Interviewer: Which surface of the target, Galectin-related protein, does this nanobody cover?

Designer: It covers a loop rich in prolines and aromatic residues, along with neighboring strands. Charged side chains flank that largely nonpolar patch.

Interviewer: The target sequence is: MAGSVADSDAVVKLDDGHLNNSLGSPVQADVYFPRLIVPFCGHIKGGMRPGKKVLVMGIVDLNPESFAISLTCGDSEDPPADVAIELKAVFTDRQLLRNSCISGERGEEQSAIPYFPFIPDQPFRVEILCEHPRFRVFVDGHQLFDFYHRIQTLSAIDTIKINGDLQITKLG

The starting nanobody is: QLQLVESGGGLVQAGGSLRLSCTASGSVDSMGWFRQGPGKEREFVAYIWLKDGTTYYADSVKGRFTISRDNAKNTLYLQMNSLKSEDTAVYYCAAKGDDDSGELVWGKGTRVTVSS

Structure prediction before any mutation:
Amino acid sequence: MAGSVADSDAVVKLDDGHLNNSLGSPVQADVYFPRLIVPFCGHIKGGMRPGKKVLVMGIVDLNPESFAISLTCGDSEDPPADVAIELKAVFTDRQLLRNSCISGERGEEQSAIPYFPFIPDQPFRVEILCEHPRFRVFVDGHQLFDFYHRIQTLSAIDTIKINGDLQITKLG
Amino acid sequence: QLQLVESGGGLVQAGGSLRLSCTASGSVDSMGWFRQGPGKEREFVAYIWLKDGTTYYADSVKGRFTISRDNAKNTLYLQMNSLKSEDTAVYYCAAKGDDDSGELVWGKGTRVTVSS
Repeated sequence: MAGSVADSDAVVKLDDGHLNNSLGSPVQADVYFPRLIVPFCGHIKGGMRPGKKVLVMGIVDLNPESFAISLTCGDSEDPPADVAIELKAVFTDRQLLRNSCISGERGEEQSAIPYFPFIPDQPFRVEILCEHPRFRVFVDGHQLFDFYHRIQTLSAIDTIKINGDLQITKLG
Repeated sequence: QLQLVESGGGLVQAGGSLRLSCTASGSVDSMGWFRQGPGKEREFVAYIWLKDGTTYYADSVKGRFTISRDNAKNTLYLQMNSLKSEDTAVYYCAAKGDDDSGELVWGKGTRVTVSS
């Protein structure tokens, strides 16, 4: 019986909608359980490139404080991997913050959005589309902002990290 | 399936006013208006979080447009005053659906034409 949950520390590879990691589950054939546990770390095969889109679908927790979705250059903790973009939703003041962290230094934080799209206890859909000059970020099918590249070697941006007050329902 | 039906579009002179309506077939927590002008991408106009009445407006419409709701009738309104030719577009109502896709559900749109 194929397991649906990786060891919580296992890296799940994100490649064209394939999940590369599986673990056994209690016996029940034909039932697939989500293997996507927060905090989550996954691999983007080949890294980012113009035309590449990353999909995160989830459900916001009932009483959320914040969550973050980050694209990074590897998954090193010491030294911390460079962060190409961290998208942080903060529910106390309804901000959607974006920044980078390169060689330990955070860049200029951006916060302008037309509206705050995340609703407690409701599903959401985040898409990050890589274009030559920038990421375009869509929530629920509508572009909320873009973020010009601060890490120019796009293929090095090969890791997605998701943490905070959400459940992940689908990655692609 | 959540369905959204817009009405109230039409032809109006610059400087005039028009009120759009959108009726939702089910309960929603937030609703908004978007528009698409000729040859342009769909753009944000106004949005309201229905639980607490928090509203958001595109800079291009602040002070001229007012989003509001009728709680009893599950109906969203967009009052458009001091209309400009740049406001000419198909206006779409949107709300978050309940089908786990996470995508906005869109109405069919209602056309607004502002003549000079």

How are the variants compared?

Designer: Each is compared with the running best, initially the starting nanobody. All structures and changes in binding are computed predictions, not measurements. Numbering is sequential along each chain and follows no antibody scheme.

Interviewer: The first trial is L104Y. What does the binder's Leu104 do, and what happens?

Designer: It rests against target Asp140, and their backbones form a hydrogen bond. The mutation is predicted to destabilize the complex greatly. No reliable binding arrangement emerges, so I can only infer that the aromatic ring fits poorly here.

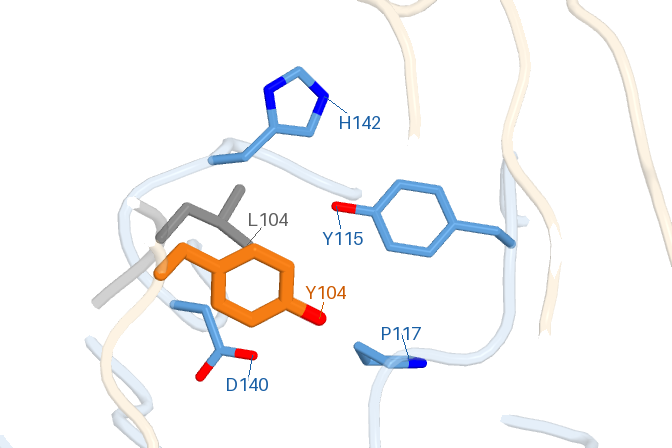
L104Y overlaid on the earlier pose near target Tyr115, Asp140 and His142, with the old side chain gray, the new one orange and target residues blue. The close-ups each come from a single predicted structure, whose polar contacts are dashed; the text counts only contacts that most of the models share.

Interviewer: What about T54E?

Designer: The binder's Thr54 hydrogen-bonds to target Arg94. Glutamate there is predicted to destabilize the complex, and the binder's placement becomes uncertain. An acid beside an arginine sounds attractive, but it may be too long, or repel the binder's Asp52, which already pairs with that arginine.

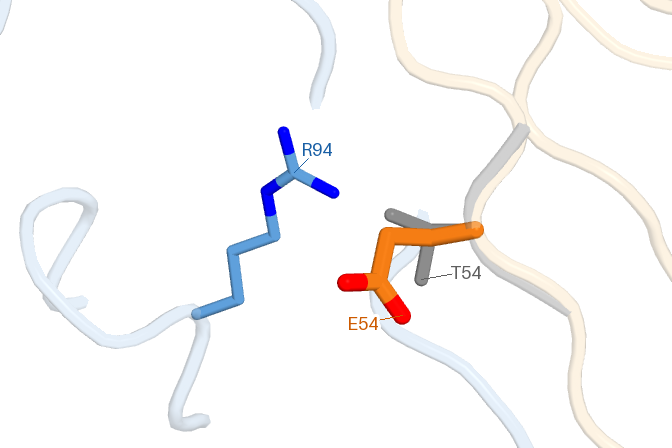
T54E overlaid on the earlier pose, beside target Arg94.

Interviewer: How does K96L fare?

Designer: The binder's Lys96 forms a salt bridge with target Asp140 and hydrogen-bonds to the target backbone at Pro117 and Pro123. The prediction is a large destabilization, with no dependable pose. Leucine has neither a charge nor a side-chain hydrogen bond donor, which probably leaves those target oxygens without a partner.

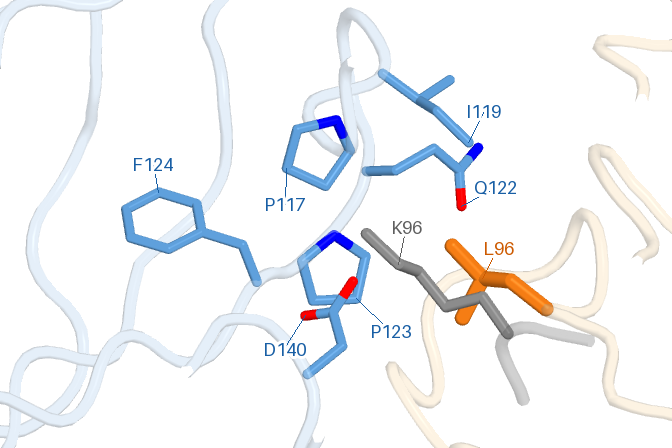
K96L overlaid on the earlier pose, near target Pro117, Pro123 and Asp140.

Interviewer: And D52E?

Designer: The binder's Asp52 makes a salt bridge to target Arg94. Lengthening it to glutamate is predicted to destabilize the complex severely. The new contacts cannot be trusted, but since the charge is unchanged, the acid's reach and orientation seem to matter.

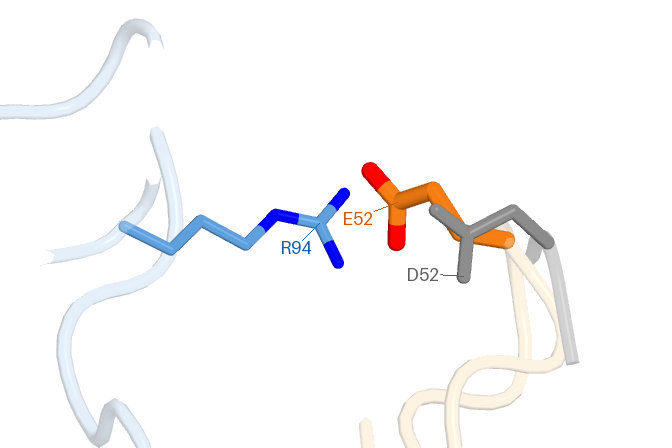
D52E overlaid on the earlier pose, next to target Arg94.

Interviewer: What does D100L do?

Designer: The binder's Asp100 only grazes target Met57 and Pro123. This mutation is predicted to stabilize the complex and is carried forward. Leucine brushes the same residues plus target Ile59, while elsewhere the binder's Asp29 settles against target Ile119. The contacts at position 100 are light, so the benefit may come from removing a charge from nonpolar surroundings.

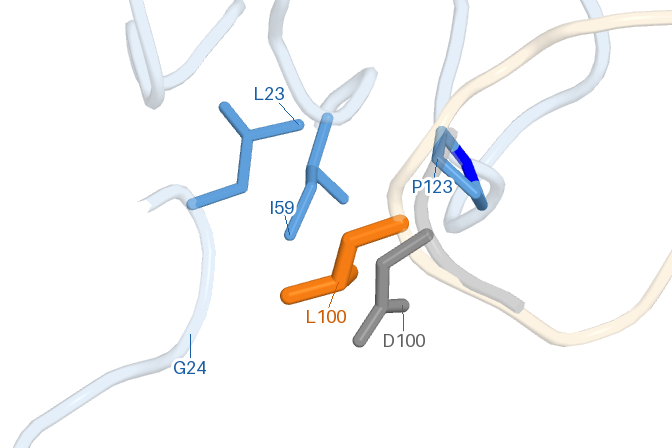
D100L with target Leu23, Gly24, Ile59 and Pro123.

Interviewer: On that background, what happens with D29L?

Designer: The binder's Asp29 lies against target Ile119 and hydrogen-bonds to target Gln122. Leucine is predicted to stabilize the complex, so it joins the running best. It gives up the hydrogen bond but presses against both residues, and the binder's Tyr56 gains contact with target Phe116. A hydrocarbon side chain probably covers Ile119 better than a carboxylate does.

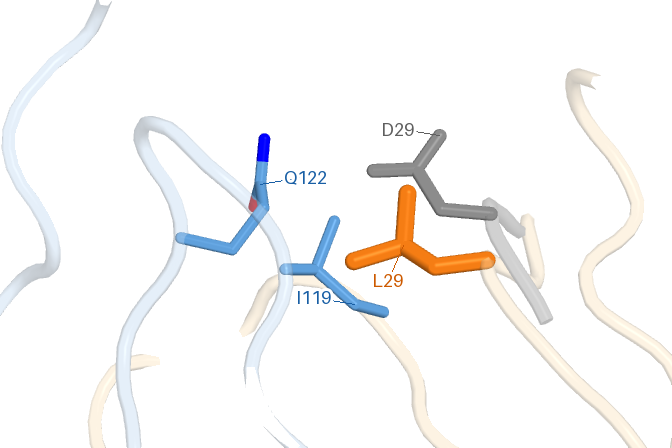
D29L beside target Ile119 and Gln122.

Interviewer: What comes of L100N?

Designer: In the running best, Leu100 sits against target Pro123. Asparagine is predicted to destabilize the complex, so leucine stays. The new side chain makes only glancing contact with target Met57 and Pro123. Both aspartate and its neutral counterpart lose to leucine, suggesting that nonpolar character matters beyond the removal of charge.

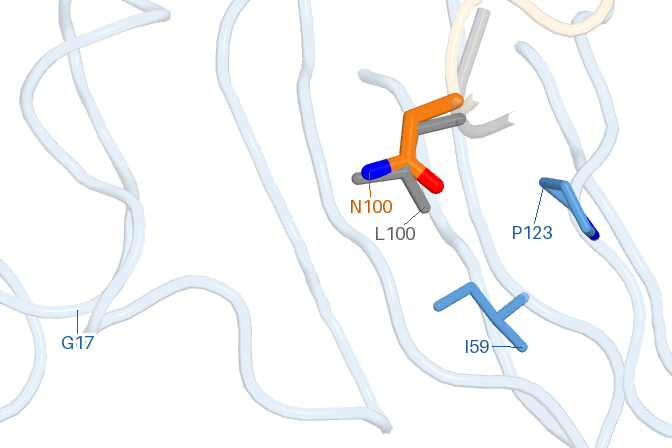
L100N with target Gly17, Ile59 and Pro123.

Interviewer: How about L50I?

Designer: The binder's Leu50 has no persistent contact with the target. The mutation is predicted to stabilize the complex greatly, and it is kept. Isoleucine has no persistent contact either. Elsewhere, the binder's Lys96 gains contact with target Ile119, and its Tyr56 loses target Phe116. These shifts do not clearly explain so large an effect. Possibly the beta-branched side chain steadies the binder segment carrying Trp49 and Asp52.

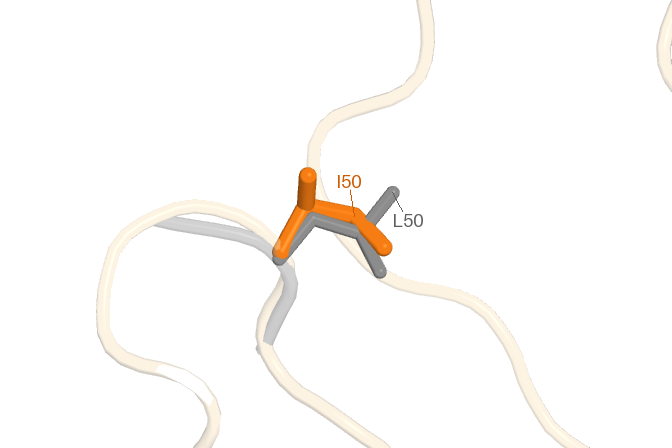
L50I, with no target residue close enough to be drawn.

Interviewer: What is the result of Y56R?

Designer: The binder's Tyr56 leans on target Tyr115. Arginine is predicted to destabilize the complex sharply, leaving no trustworthy pose. Contact between the rings may be important, and a positive charge could also be unwelcome near target Arg94.

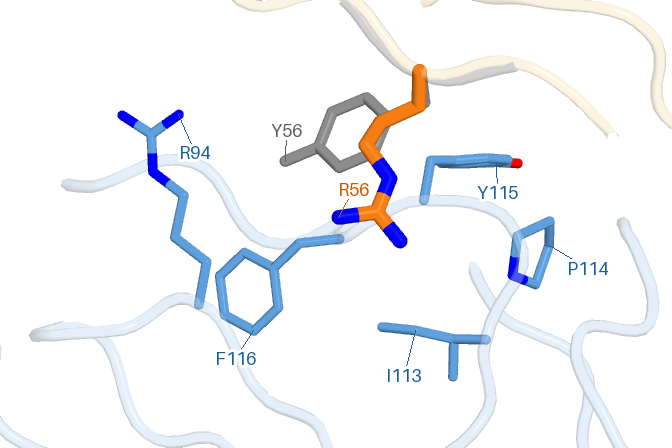
Y56R overlaid on the earlier pose, near target Arg94, Pro114, Tyr115 and Phe116.

Interviewer: And W49Y?

Designer: The binder's Trp49 touches target Arg94, Phe116, Phe118, Ile119 and Pro120, and hydrogen-bonds to the Phe116 backbone. With tyrosine, the complex is predicted to be destabilized. The hydrogen bond survives, but the packing shrinks to Ile119, which the binder's Lys96 no longer touches. The smaller ring probably cannot fill the space that tryptophan occupies along this loop.

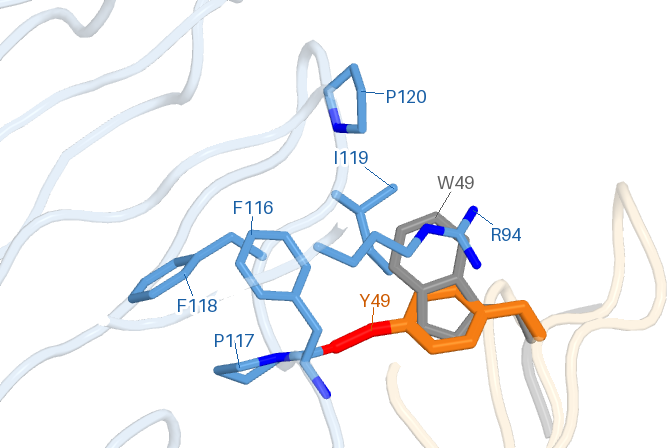
W49Y among target Arg94, Phe116, Phe118, Ile119 and Pro120.

Interviewer: Where does L104F lead?

Designer: The binder's Leu104 now holds target Asp140 through their backbone hydrogen bond. Phenylalanine is predicted to destabilize the complex greatly. Yet it keeps that bond and lies against target Tyr115, Asp140 and His142. The binder's Thr54 also gains packing against target Arg94, while its Lys96 loses target Ile119. The contacts alone do not explain the result, but together with L104Y it suggests that aromatic bulk here strains the fit.

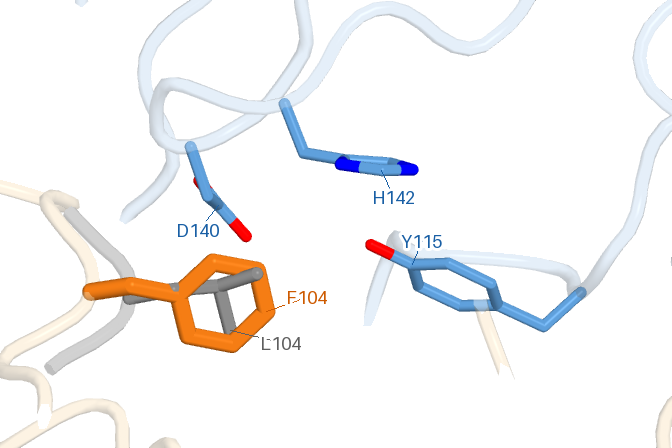
L104F with target Tyr115, Asp140 and His142.

Interviewer: What does K96L do in the present running best?

Designer: Here the binder's Lys96 touches target Ile119, forms the salt bridge with Asp140 and hydrogen-bonds to the Pro123 backbone. Leucine is again predicted to destabilize the complex severely, with no reliable placement. The mutations gained in between apparently cannot make up for losing the lysine's polar interactions.

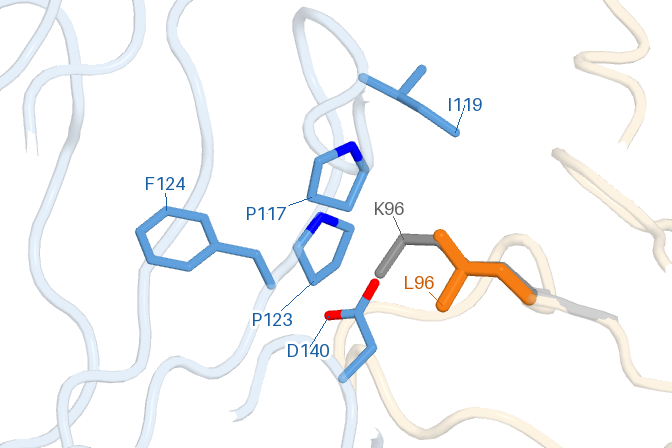
K96L overlaid on the earlier pose, near target Ile119, Pro123 and Asp140.

Interviewer: How does S30W turn out?

Designer: The binder's Ser30 just skims target Ile119. A large destabilization of the complex is predicted. Tryptophan meets target Gln122 and Pro123, but the binder sits in a different pose. The likely reading is that the original arrangement has no room for so large a ring system.

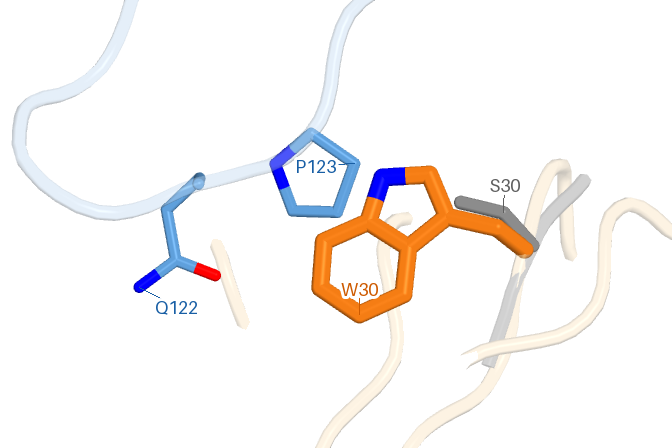
S30W near target Gln122 and Pro123, with the old binder overlaid on the new pose.

Interviewer: What about E103F?

Designer: The binder's Glu103 lies along target Arg125 and forms a salt bridge with it. The mutation is predicted to leave stability about the same, and it is not carried forward. Phenylalanine rests on target Arg125 and Gly141. Aromatic rings can interact favorably with arginine, which may offset the lost salt bridge.

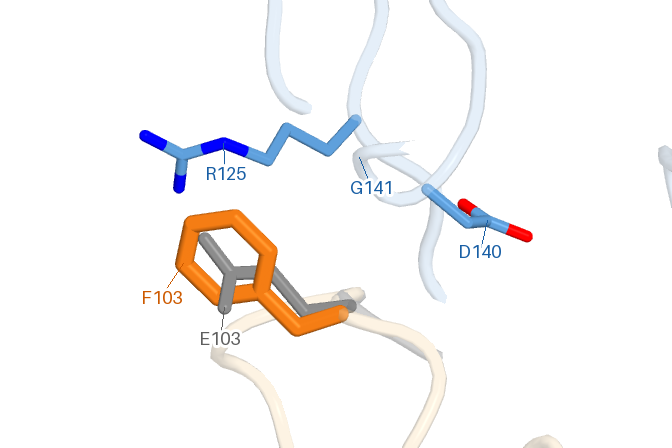
E103F with target Arg125, Asp140 and Gly141.

Interviewer: And T54A?

Designer: The binder's Thr54 still hydrogen-bonds to target Arg94. Predicted stability is essentially unchanged with alanine, and threonine stays. Alanine hardly reaches Arg94, so that hydrogen bond appears dispensable. This suggests that T54E suffers from what glutamate adds more than from the loss of threonine.

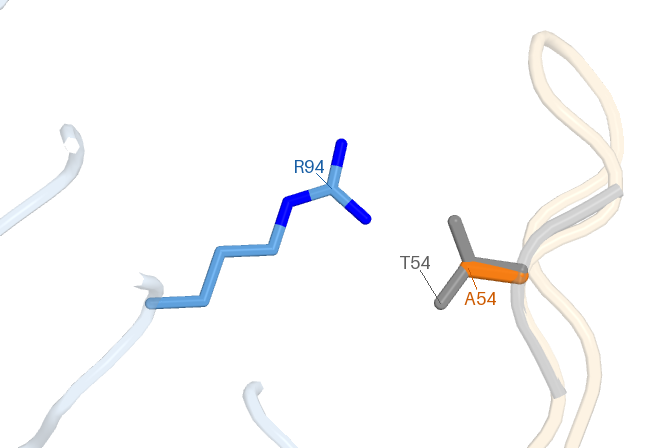
T54A beside target Arg94.

Interviewer: Which design is best overall?

Designer: The one combining D29L, L50I and D100L, which together are predicted to stabilize the complex greatly relative to the start. Its sequence is: QLQLVESGGGLVQAGGSLRLSCTASGSVLSMGWFRQGPGKEREFVAYIWIKDGTTYYADSVKGRFTISRDNAKNTLYLQMNSLKSEDTAVYYCAAKGDDLSGELVWGKGTRVTVSS

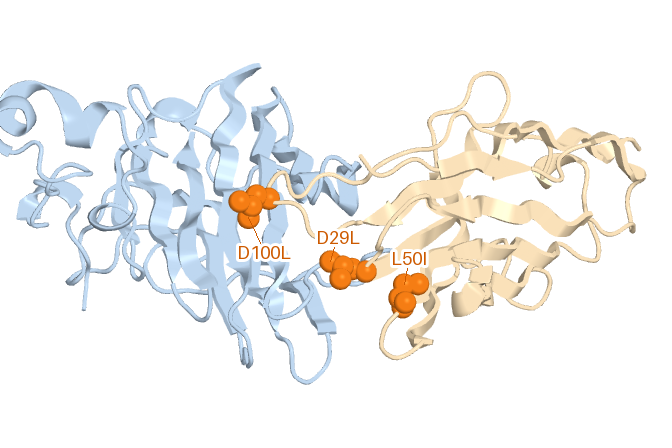
The whole final complex, with the target pale blue, the binder pale orange and the side chains that differ from the start as orange spheres.

Interviewer: What does this target want from a binder?

Designer: The predictions favor aromatic cover for the target's loop, with the binder's Trp49 spread over Phe116, Phe118, Ile119 and Pro120, and its Tyr56 against Tyr115. The binder's Phe34, Phe44 and Tyr47 also meet Tyr115, and its Trp106 meets target His142, though no trial tests them. Among polar contacts, the predictions favor binder Lys96 for target Asp140 and the nearby backbone, and the short acid Asp52 for target Arg94.

They also favor leucines at binder positions 29 and 100, facing target Ile119 and Pro123 respectively, and isoleucine at 50, away from direct contact. Position 103 accepts glutamate or phenylalanine, and 54 accepts threonine or alanine. The changes they disfavor are aromatic bulk at 30 or 104, glutamate at 52 or 54, arginine at 56, a smaller ring at 49, leucine at 96 and small polar side chains at 100.